Q: What is the target?

A: A BrnT family toxin. Every structure and effect described here is predicted, and none rests on measured binding.

Q: Here is the target sequence: MKFEWDAGKSVSNQEKHGIDFETAQRLWRDESRIEIQAPYPVEDRWILLGRLHGKIWAMVYTMRGDSVRIISVRRARKREVELYEG

The starting binder is this nanobody: ELQLVESGGGLVQAGGSLTVSCAASGRLEGVYAMAWSRQAPGKERELVAGISRGGSINYADTVKGRFTISRDNAKNTLYLQMNSLKPEDTAMYYCAAFVIRRTPVIIRRTYWGQGTQVTVSG

Predicted complex (target, then binder):
């Protein structure tokens, strides 16, 4: 799996949400991850719900060819945690 | 929600046979494939056998000719018949269901059971 991102956004994401995108790419190792379509006017985006270091995260991403472009990552909201846990 | 419960694991002698089962219940709509994976101590989980909704079957090379995956759609139960068992087949065996649903957006996820232990003594 190949990943790409805006370096400046990765830095700001660490400051705002406590995770940078280099770390967040490991969310794809969660075999129980949920991928949710997130319609967007100019591109197909997705939300990944996954567990990393004991926490559930929500990552917004899009596909660029065979690469995953990470757009943002935040802690999952209560309803997203409920969806993830079943 | 979709639930998967494995059963049928146990201790078996090398060269022996064992069948494990996975009962699926709850929200079954959207399941497009099911599979067995296994995880031995200190190793990563590996795919053993899979079956699609359309009936296409695949096996890991290490089990071809010895293991048979099958499905009873009336009982929503997945089976793995394991013959000619080797000590290397010792692992926790997990059932997986691969799901796509539209609600109203597309959601993709995999459901896993709790696993059933298979131990092959030499």
């Amino acid at each position: 799996m190949k990943f790409e991102w805006d370096a400046g956004k990765s830095v700001s994401n660490q400051e705002k949400h406590g995770i940078d995108f280099e770390t967040a790419q490991r969310l794809w190792r969660d075999e129980s991850r949920i991928e949710i379509q997130a319609p967007y006017p100019v591109e197909d985006r997705w939300i990944l719900l996954g567990r990393l270091h004991g926490k559930i995260w929500a990552m917004v991403y899009t596909m660029r060819g065979d690469s995953v472009r990470i757009i943002s990552v935040r802690r999952a909201r209560k309803r997203e945690v409920e969806l993830y846990e079943g | 929600e979709l639930q998967l419960v494995e059963s049928g694991g146990g201790l078996v002698q090398a060269g022996g046979s064992l069948t494990v089962s996975c009962a699926a219940s709850g929200r079954l709509e959207g399941v497009y494939a099911m599979a067995w994976s296994r995880q031995a101590p200190g190793k990563e989980r590996e795919l053993v056998a899979g079956i699609s909704r359309g009936g296409s079957i695949n096996y890991a090379d290490t089990v071809k000719g010895r293991f048979t995956i099958s499905r009873d759609n009336a009982k929503n139960t997945l089976y793995l018949q394991m013959n000619s068992l080797k000590p290397e087949d010792t692992a926790m065996y997990y059932c997986a269901a691969f799901v796509i649903r539209r609600t109203p957006v597309i959601i993709r996820r995999t459901y896993w059971g709790q696993g059933t232990q298979v131990t092959v003594s030499g």

Where does it sit?

A: Its CDR3 loop pairs with the target strand running from Ile34 to Gln37. The site also includes the target's Trp46, the loop around Glu31, and helical Leu83 and Tyr84. Numbering is sequential along each chain, with no antibody scheme. Each step changes binder residues in the reference, the best design so far.

Q: Neither Glu29 in CDR1 nor Phe98 in CDR3 steadily touches the target. How would you describe the impact of Glu29→Asp with Phe98→Arg?

A: Positive, the predictions suggest, and this becomes the reference. Neither new residue makes a steady contact here, so contacts don't explain the gain.

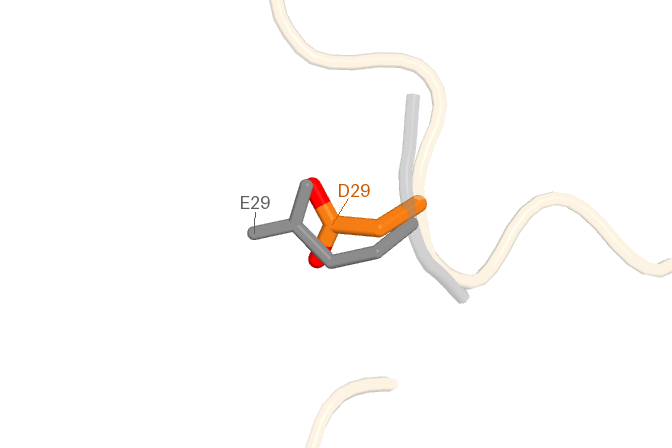
Glu29→Asp, old side chain gray and new orange, with target residues, blue in other close-ups, too distant to appear. These views use one predicted model apiece and draw its polar contacts as dashes; the text counts only contacts that most of the models share.

Q: Val105 and Ile106 lie against target Gln37; Ile106 also bonds to its backbone and touches target Trp46. Thr110 grazes the target loop. Up, down or flat for Val105→Tyr, Ile106→Pro and Thr110→His?

A: Predicted binding goes far down, and no reliable pose emerges. Proline lacks a backbone NH and may break the strand pairing, though any of the three could contribute.

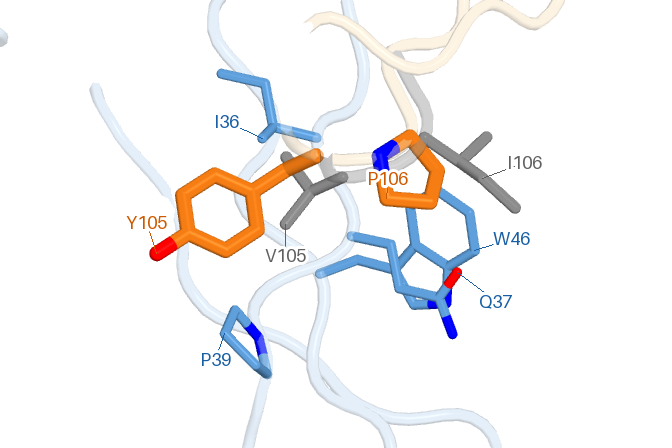
Ile106→Pro and Val105→Tyr beside target Ile36, Gln37, Pro39 and Trp46.

Q: Can Val105→Pro alone, at that contact with target Gln37, out-bind the reference?

A: Yes, it is predicted to, and it is carried forward. Pro105 rests on target Ile36, perhaps stiffening CDR3 in a useful shape. Binder Ser37 and Leu47 now reach target Glu31, and binder Arg98 bonds to target Arg33's backbone, although hydrogen bonds from binder Arg109 and Trp112 to target Tyr84 and Glu31 disappear.

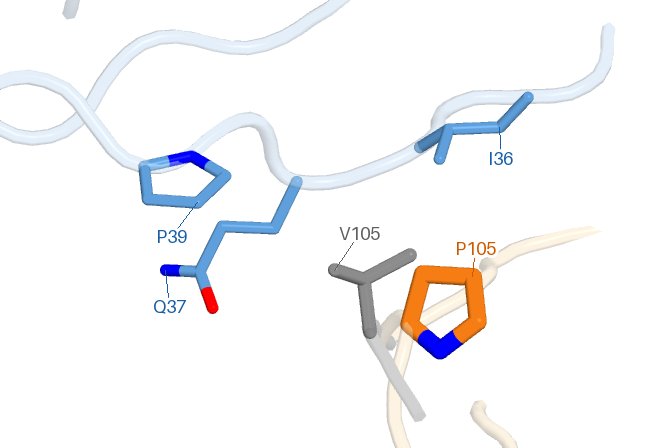
Val105→Pro beside target Ile36, Gln37 and Pro39.

Q: Tyr32 grazes target Glu35, with which Arg98 and Arg108 both form salt bridges. Evaluate Tyr32→Met, Arg98→Lys and Arg108→Lys: better, worse or equivalent?

A: A worse binder, as modelled. Met32 and Lys98 make no steady contact, while Lys108 keeps its backbone bond to target Glu35 and touches target Trp46. Losing both salt bridges probably outweighs the contacts gained elsewhere.

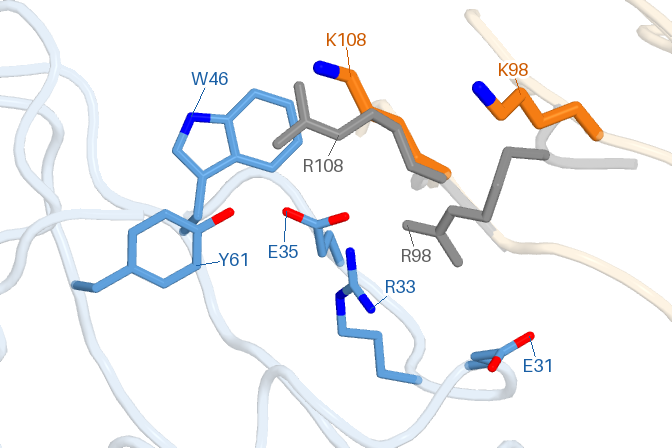
Arg108→Lys and Arg98→Lys near target Arg33, Glu35, Trp46 and Tyr61.

Q: Arg98 holds target Arg33 and Glu35, and Ile106 pairs with target Gln37. Does Arg98→Lys with Ile106→Phe make a better binder?

A: No, a far worse one is predicted. Phe106 keeps the pairing, but Lys98 loses contact, as do binder Leu47 and Pro105. Lysine may be unable to replace arginine's branched hydrogen-bonding tip, though the bulky ring could also matter.

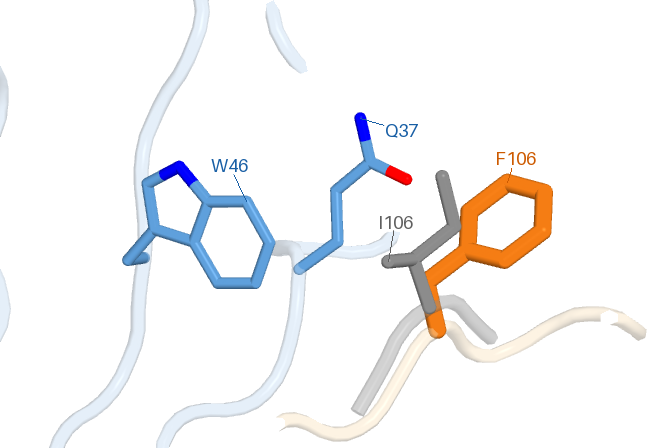
Ile106→Phe beside target Gln37 and Trp46.

Q: Starting from those same contacts, is Arg98→Lys with Ile106→Thr a gain, a loss or neutral?

A: A large predicted loss. Thr106 adds a hydrogen bond to target Gln37, yet Lys98 again holds nothing steadily. The shared lysine is a suspect, but it is not isolated.

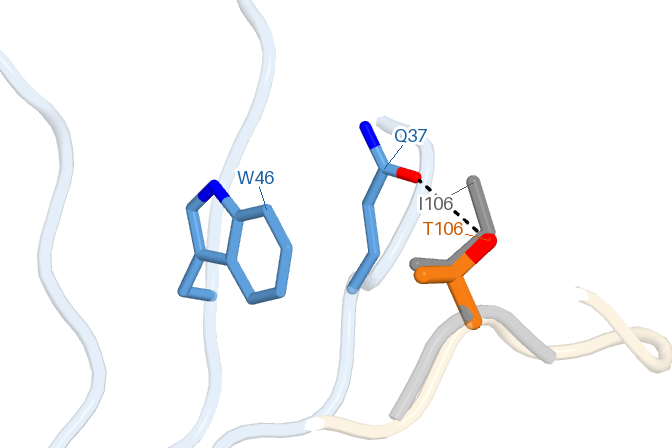
Ile106→Thr beside target Gln37 and Trp46.

Q: Arg109 lies against target Ile34 and bonds to target Leu83's backbone. What is the impact of Arg109→Pro?

A: Strongly negative in the predictions, with no dependable placement of the binder. Proline cannot reach the helix and may distort the paired strand.

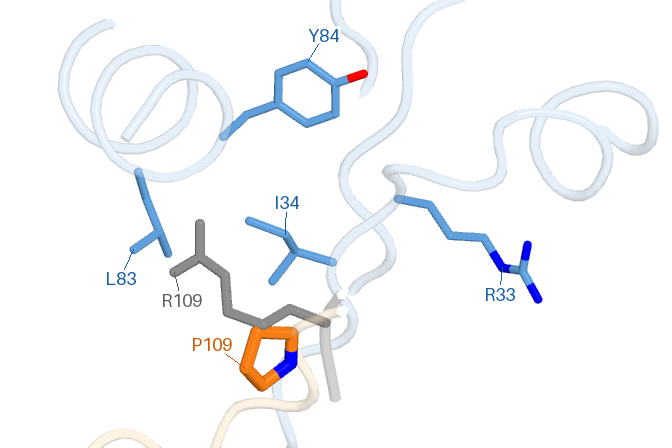
Arg109→Pro near target Arg33, Ile34, Leu83 and Tyr84.

Q: And Arg109→Lys, at the same contacts: up, down or flat?

A: Down, by prediction. Lys109 only brushes target Arg33 and Ile34, and the helix bond is gone. Positive charge alone seems insufficient without arginine's reach and shape.

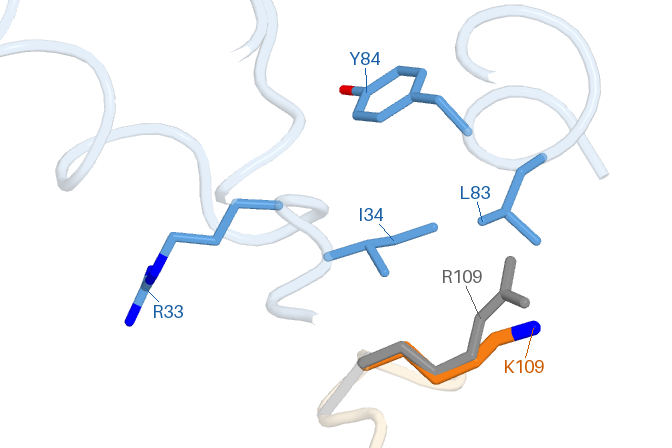
Arg109→Lys near target Arg33, Ile34, Leu83 and Tyr84.

Q: Arg108 engages target Glu35, Trp46 and Tyr61, and Arg109 links target Ile34 and Leu83. Can Arg108→Phe with Arg109→Met out-bind the reference?

A: No, it is expected to fall far short. The pose shifts, putting Phe108 against target Ile34 and Ile36 while Met109 skims target Gln37 and Trp46. Both salt bridges to target Glu35 vanish, and the shift suggests the replaced arginines help align the strand.

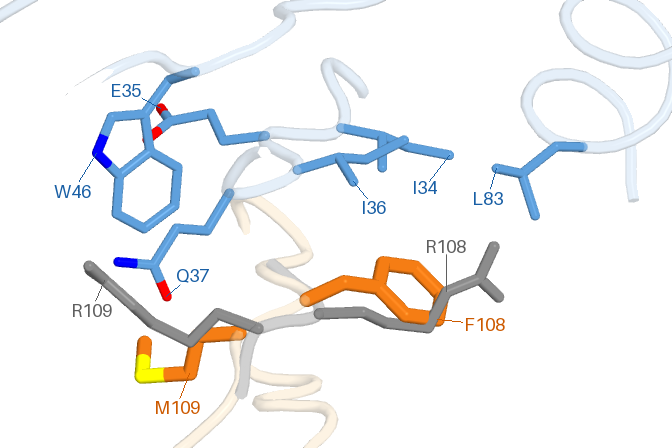
Arg108→Phe and Arg109→Met along target Ile34 to Gln37, with the old binder overlaid on the new pose.

Q: Arg53 and Ser56 in CDR2 have no steady contacts, while Arg108 bridges to target Glu35. How do you evaluate Arg53→Ser, Ser56→Ile and Arg108→Lys?

A: About equivalent in predicted binding, so the reference stays. Lys108 loses the salt bridge and the bond to target Tyr61, but keeps the backbone pairing and lies against target Glu35 and Trp46. That may suffice, unless the CDR2 changes mask a cost.

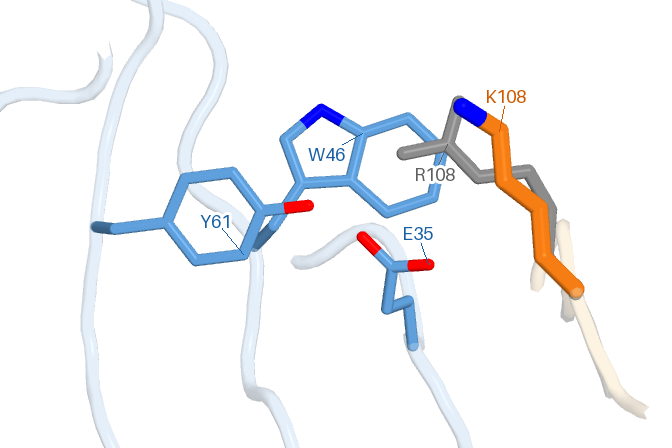
Arg108→Lys beside target Glu35, Trp46 and Tyr61.

Q: Ile106 and Arg108 make the backbone bonds to target Gln37 and Glu35. Does Ile106→Met with Arg108→Asn improve the binder?

A: No, it is computed to be far worse, without a trustworthy pose. The pairing may need support from suitable side chains, though the two effects cannot be separated.

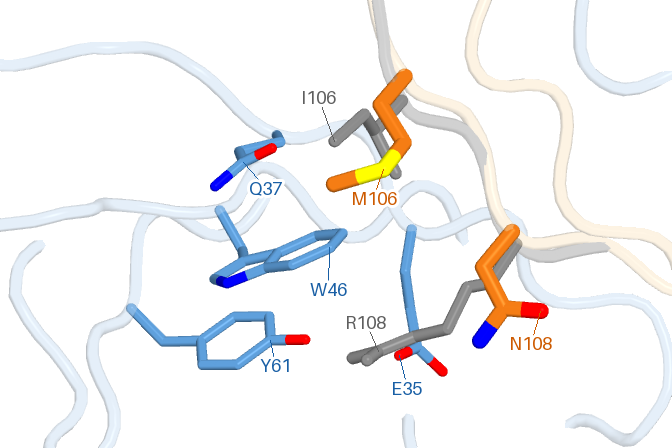
Arg108→Asn and Ile106→Met near target Glu35, Gln37, Trp46 and Tyr61.

Q: Arg98→Lys, Ile106→Thr and Arg108→Lys alter both bridges to target Glu35 and the contact with target Gln37. Gain, loss or neutral?

A: A heavy loss, as modelled. The strand's backbone bonds survive and binder Arg45 gains a salt bridge to target Glu31, but that apparently cannot replace the lost bridges and side-chain packing.

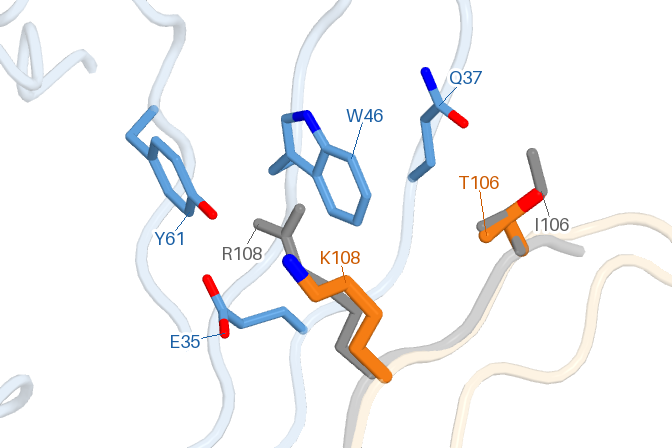
Arg108→Lys and Ile106→Thr near target Glu35, Gln37, Trp46 and Tyr61.

Q: Asn58 in CDR2 has no lasting target contact. How would you describe the impact of Asn58→Lys?

A: Negligible, going by the predictions, and it is not kept. Lys58 makes no lasting contact either, which probably explains the tie.

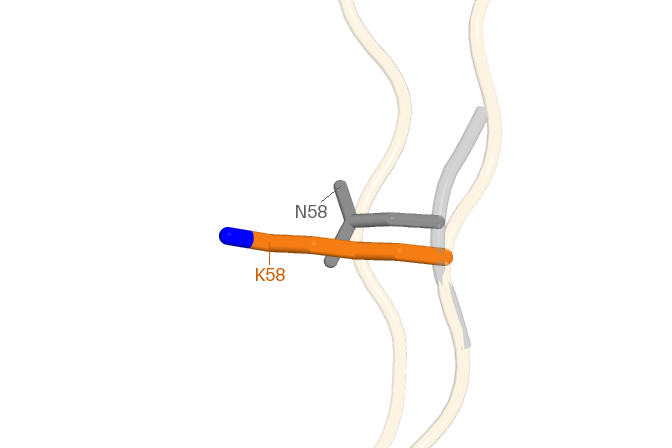
Asn58→Lys, with no target residue close enough to draw.

Q: Tyr32 grazes target Glu35, and Thr110 now bonds to target Glu31's backbone. Up, down or flat for Tyr32→Arg with Thr110→Tyr?

A: Sharply down in predicted binding. Arg32 has no steady partner, and Tyr110 only skims target Glu31. Binder Ser37, Leu47 and Arg98 also lose contacts with that loop, perhaps because the ring fits poorly there.

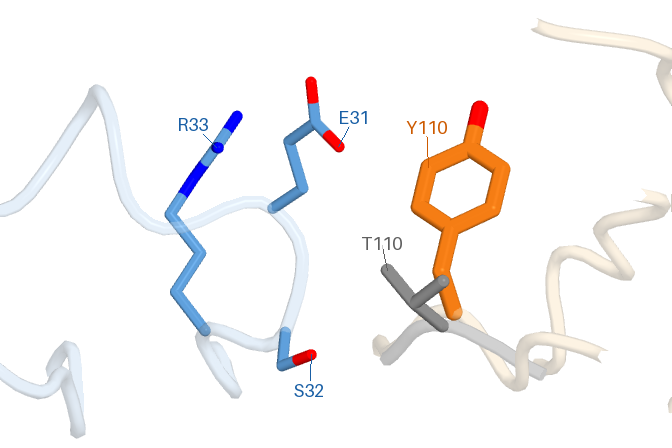
Thr110→Tyr beside target Glu31, Ser32 and Arg33.

Q: Evaluate Thr110→Ile alone, at that bond to target Glu31.

A: A far worse binder is predicted. Ile110 hardly reaches target Glu31, and the same three neighboring contacts go. Isoleucine is branched like threonine but larger and without a hydroxyl, so a small hydrogen-bond donor appears to secure this region.

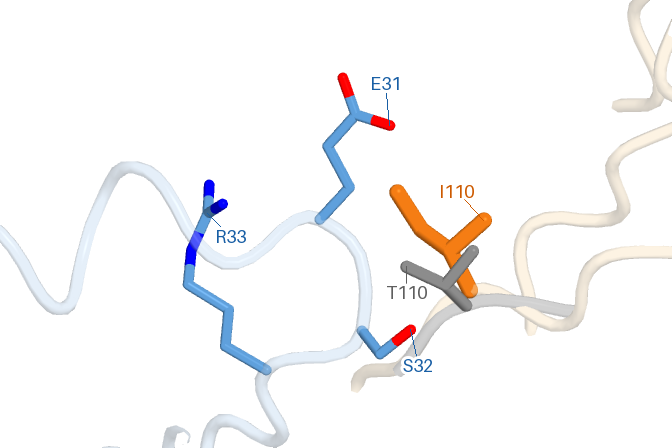
Thr110→Ile beside target Glu31, Ser32 and Arg33.

Q: Arg108 touches target Glu35, Trp46 and Tyr61. Does Arg108→Val make a better binder?

A: No, a much worse one, as computed. Val108 retains only the backbone bond to target Glu35. Short and uncharged, it presumably cannot lie along that acidic side chain and the nearby tryptophan as arginine or lysine can.

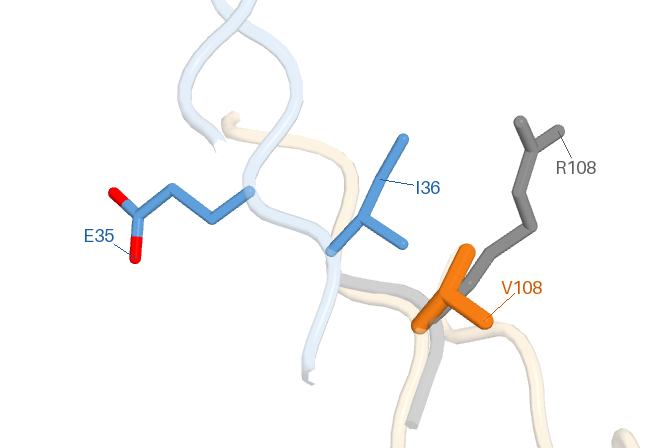
Arg108→Val near target Glu35 and Ile36, with the old binder overlaid on the new pose.

Q: Leu28 in CDR1, and Ile100 and Arg101 in CDR3, lack steady target contacts. Label Leu28→Thr, Ile100→Val and Arg101→Leu: gain, loss or neutral?

A: A predicted gain, and all three enter the reference. None touches the target steadily, so the contacts reveal neither the reason nor which change matters.

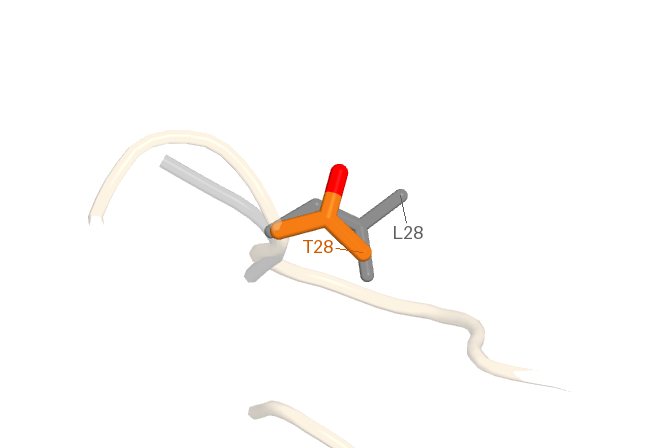
Leu28→Thr, with no target residue close enough to draw.

Q: Tyr32 grazes target Glu35, Arg109 holds target Ile34 and Leu83, and Thr110 bonds to target Glu31. What is the impact of Tyr32→Val, Arg109→Asn and Thr110→Pro?

A: Strongly negative, the predictions say. Asn109 still touches target Ile34, Pro110 meets target Ser32, and binder Leu47 gains a bond to target Glu31. However, binder positions 98, 109 and 110 all lose hydrogen bonds to the target backbone, a plausible cause.

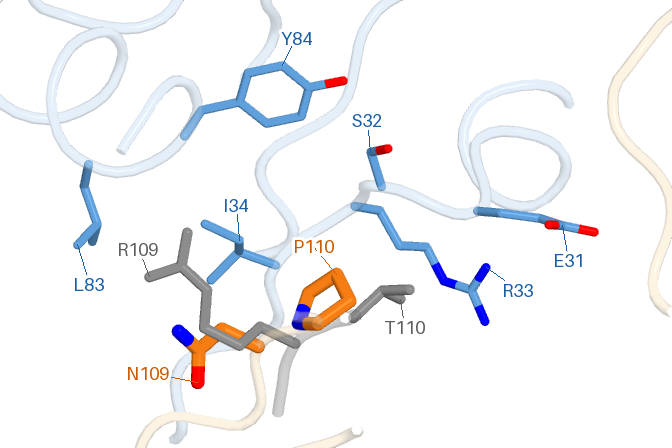
Thr110→Pro and Arg109→Asn near target Glu31 to Ile34, Leu83 and Tyr84.

Q: Which design is best overall?

A: The one carrying Leu28→Thr, Glu29→Asp, Phe98→Arg, Ile100→Val, Arg101→Leu and Val105→Pro. It is predicted to bind far better than the start, with a confidently modelled interface. Its sequence is: ELQLVESGGGLVQAGGSLTVSCAASGRTDGVYAMAWSRQAPGKERELVAGISRGGSINYADTVKGRFTISRDNAKNTLYLQMNSLKPEDTAMYYCAARVVLRTPPIIRRTYWGQGTQVTVSG

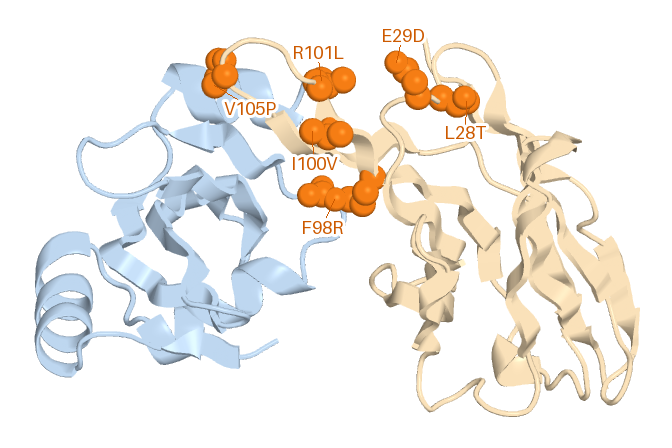
The final complex, target pale blue and binder pale orange, with side chains that differ from the start as orange spheres.

Q: What does this target want from a binder?

A: The predictions favor a CDR3 whose positions 106 and 108 pair backbones with target Gln37 and Glu35. Binder Pro105 and Ile107 cover target Ile36, and binder Ile106 lies against target Gln37 and Trp46. Position 108 suits a long, positive side chain: arginine, or possibly lysine.

They also favor arginine at binder position 98, reaching target Glu35 and the Arg33 backbone, and at 109, spanning target Ile34 and Leu83. Binder Thr110 supplies a small hydroxyl-bearing side chain to target Glu31, supported by framework Ser37, Leu47 and Trp112.

They argue against valine at 108, proline or lysine at 109, and larger hydrophobic residues at 110. Lysine at 98 and replacements for Ile106 also fare badly, though only ever seen alongside other changes.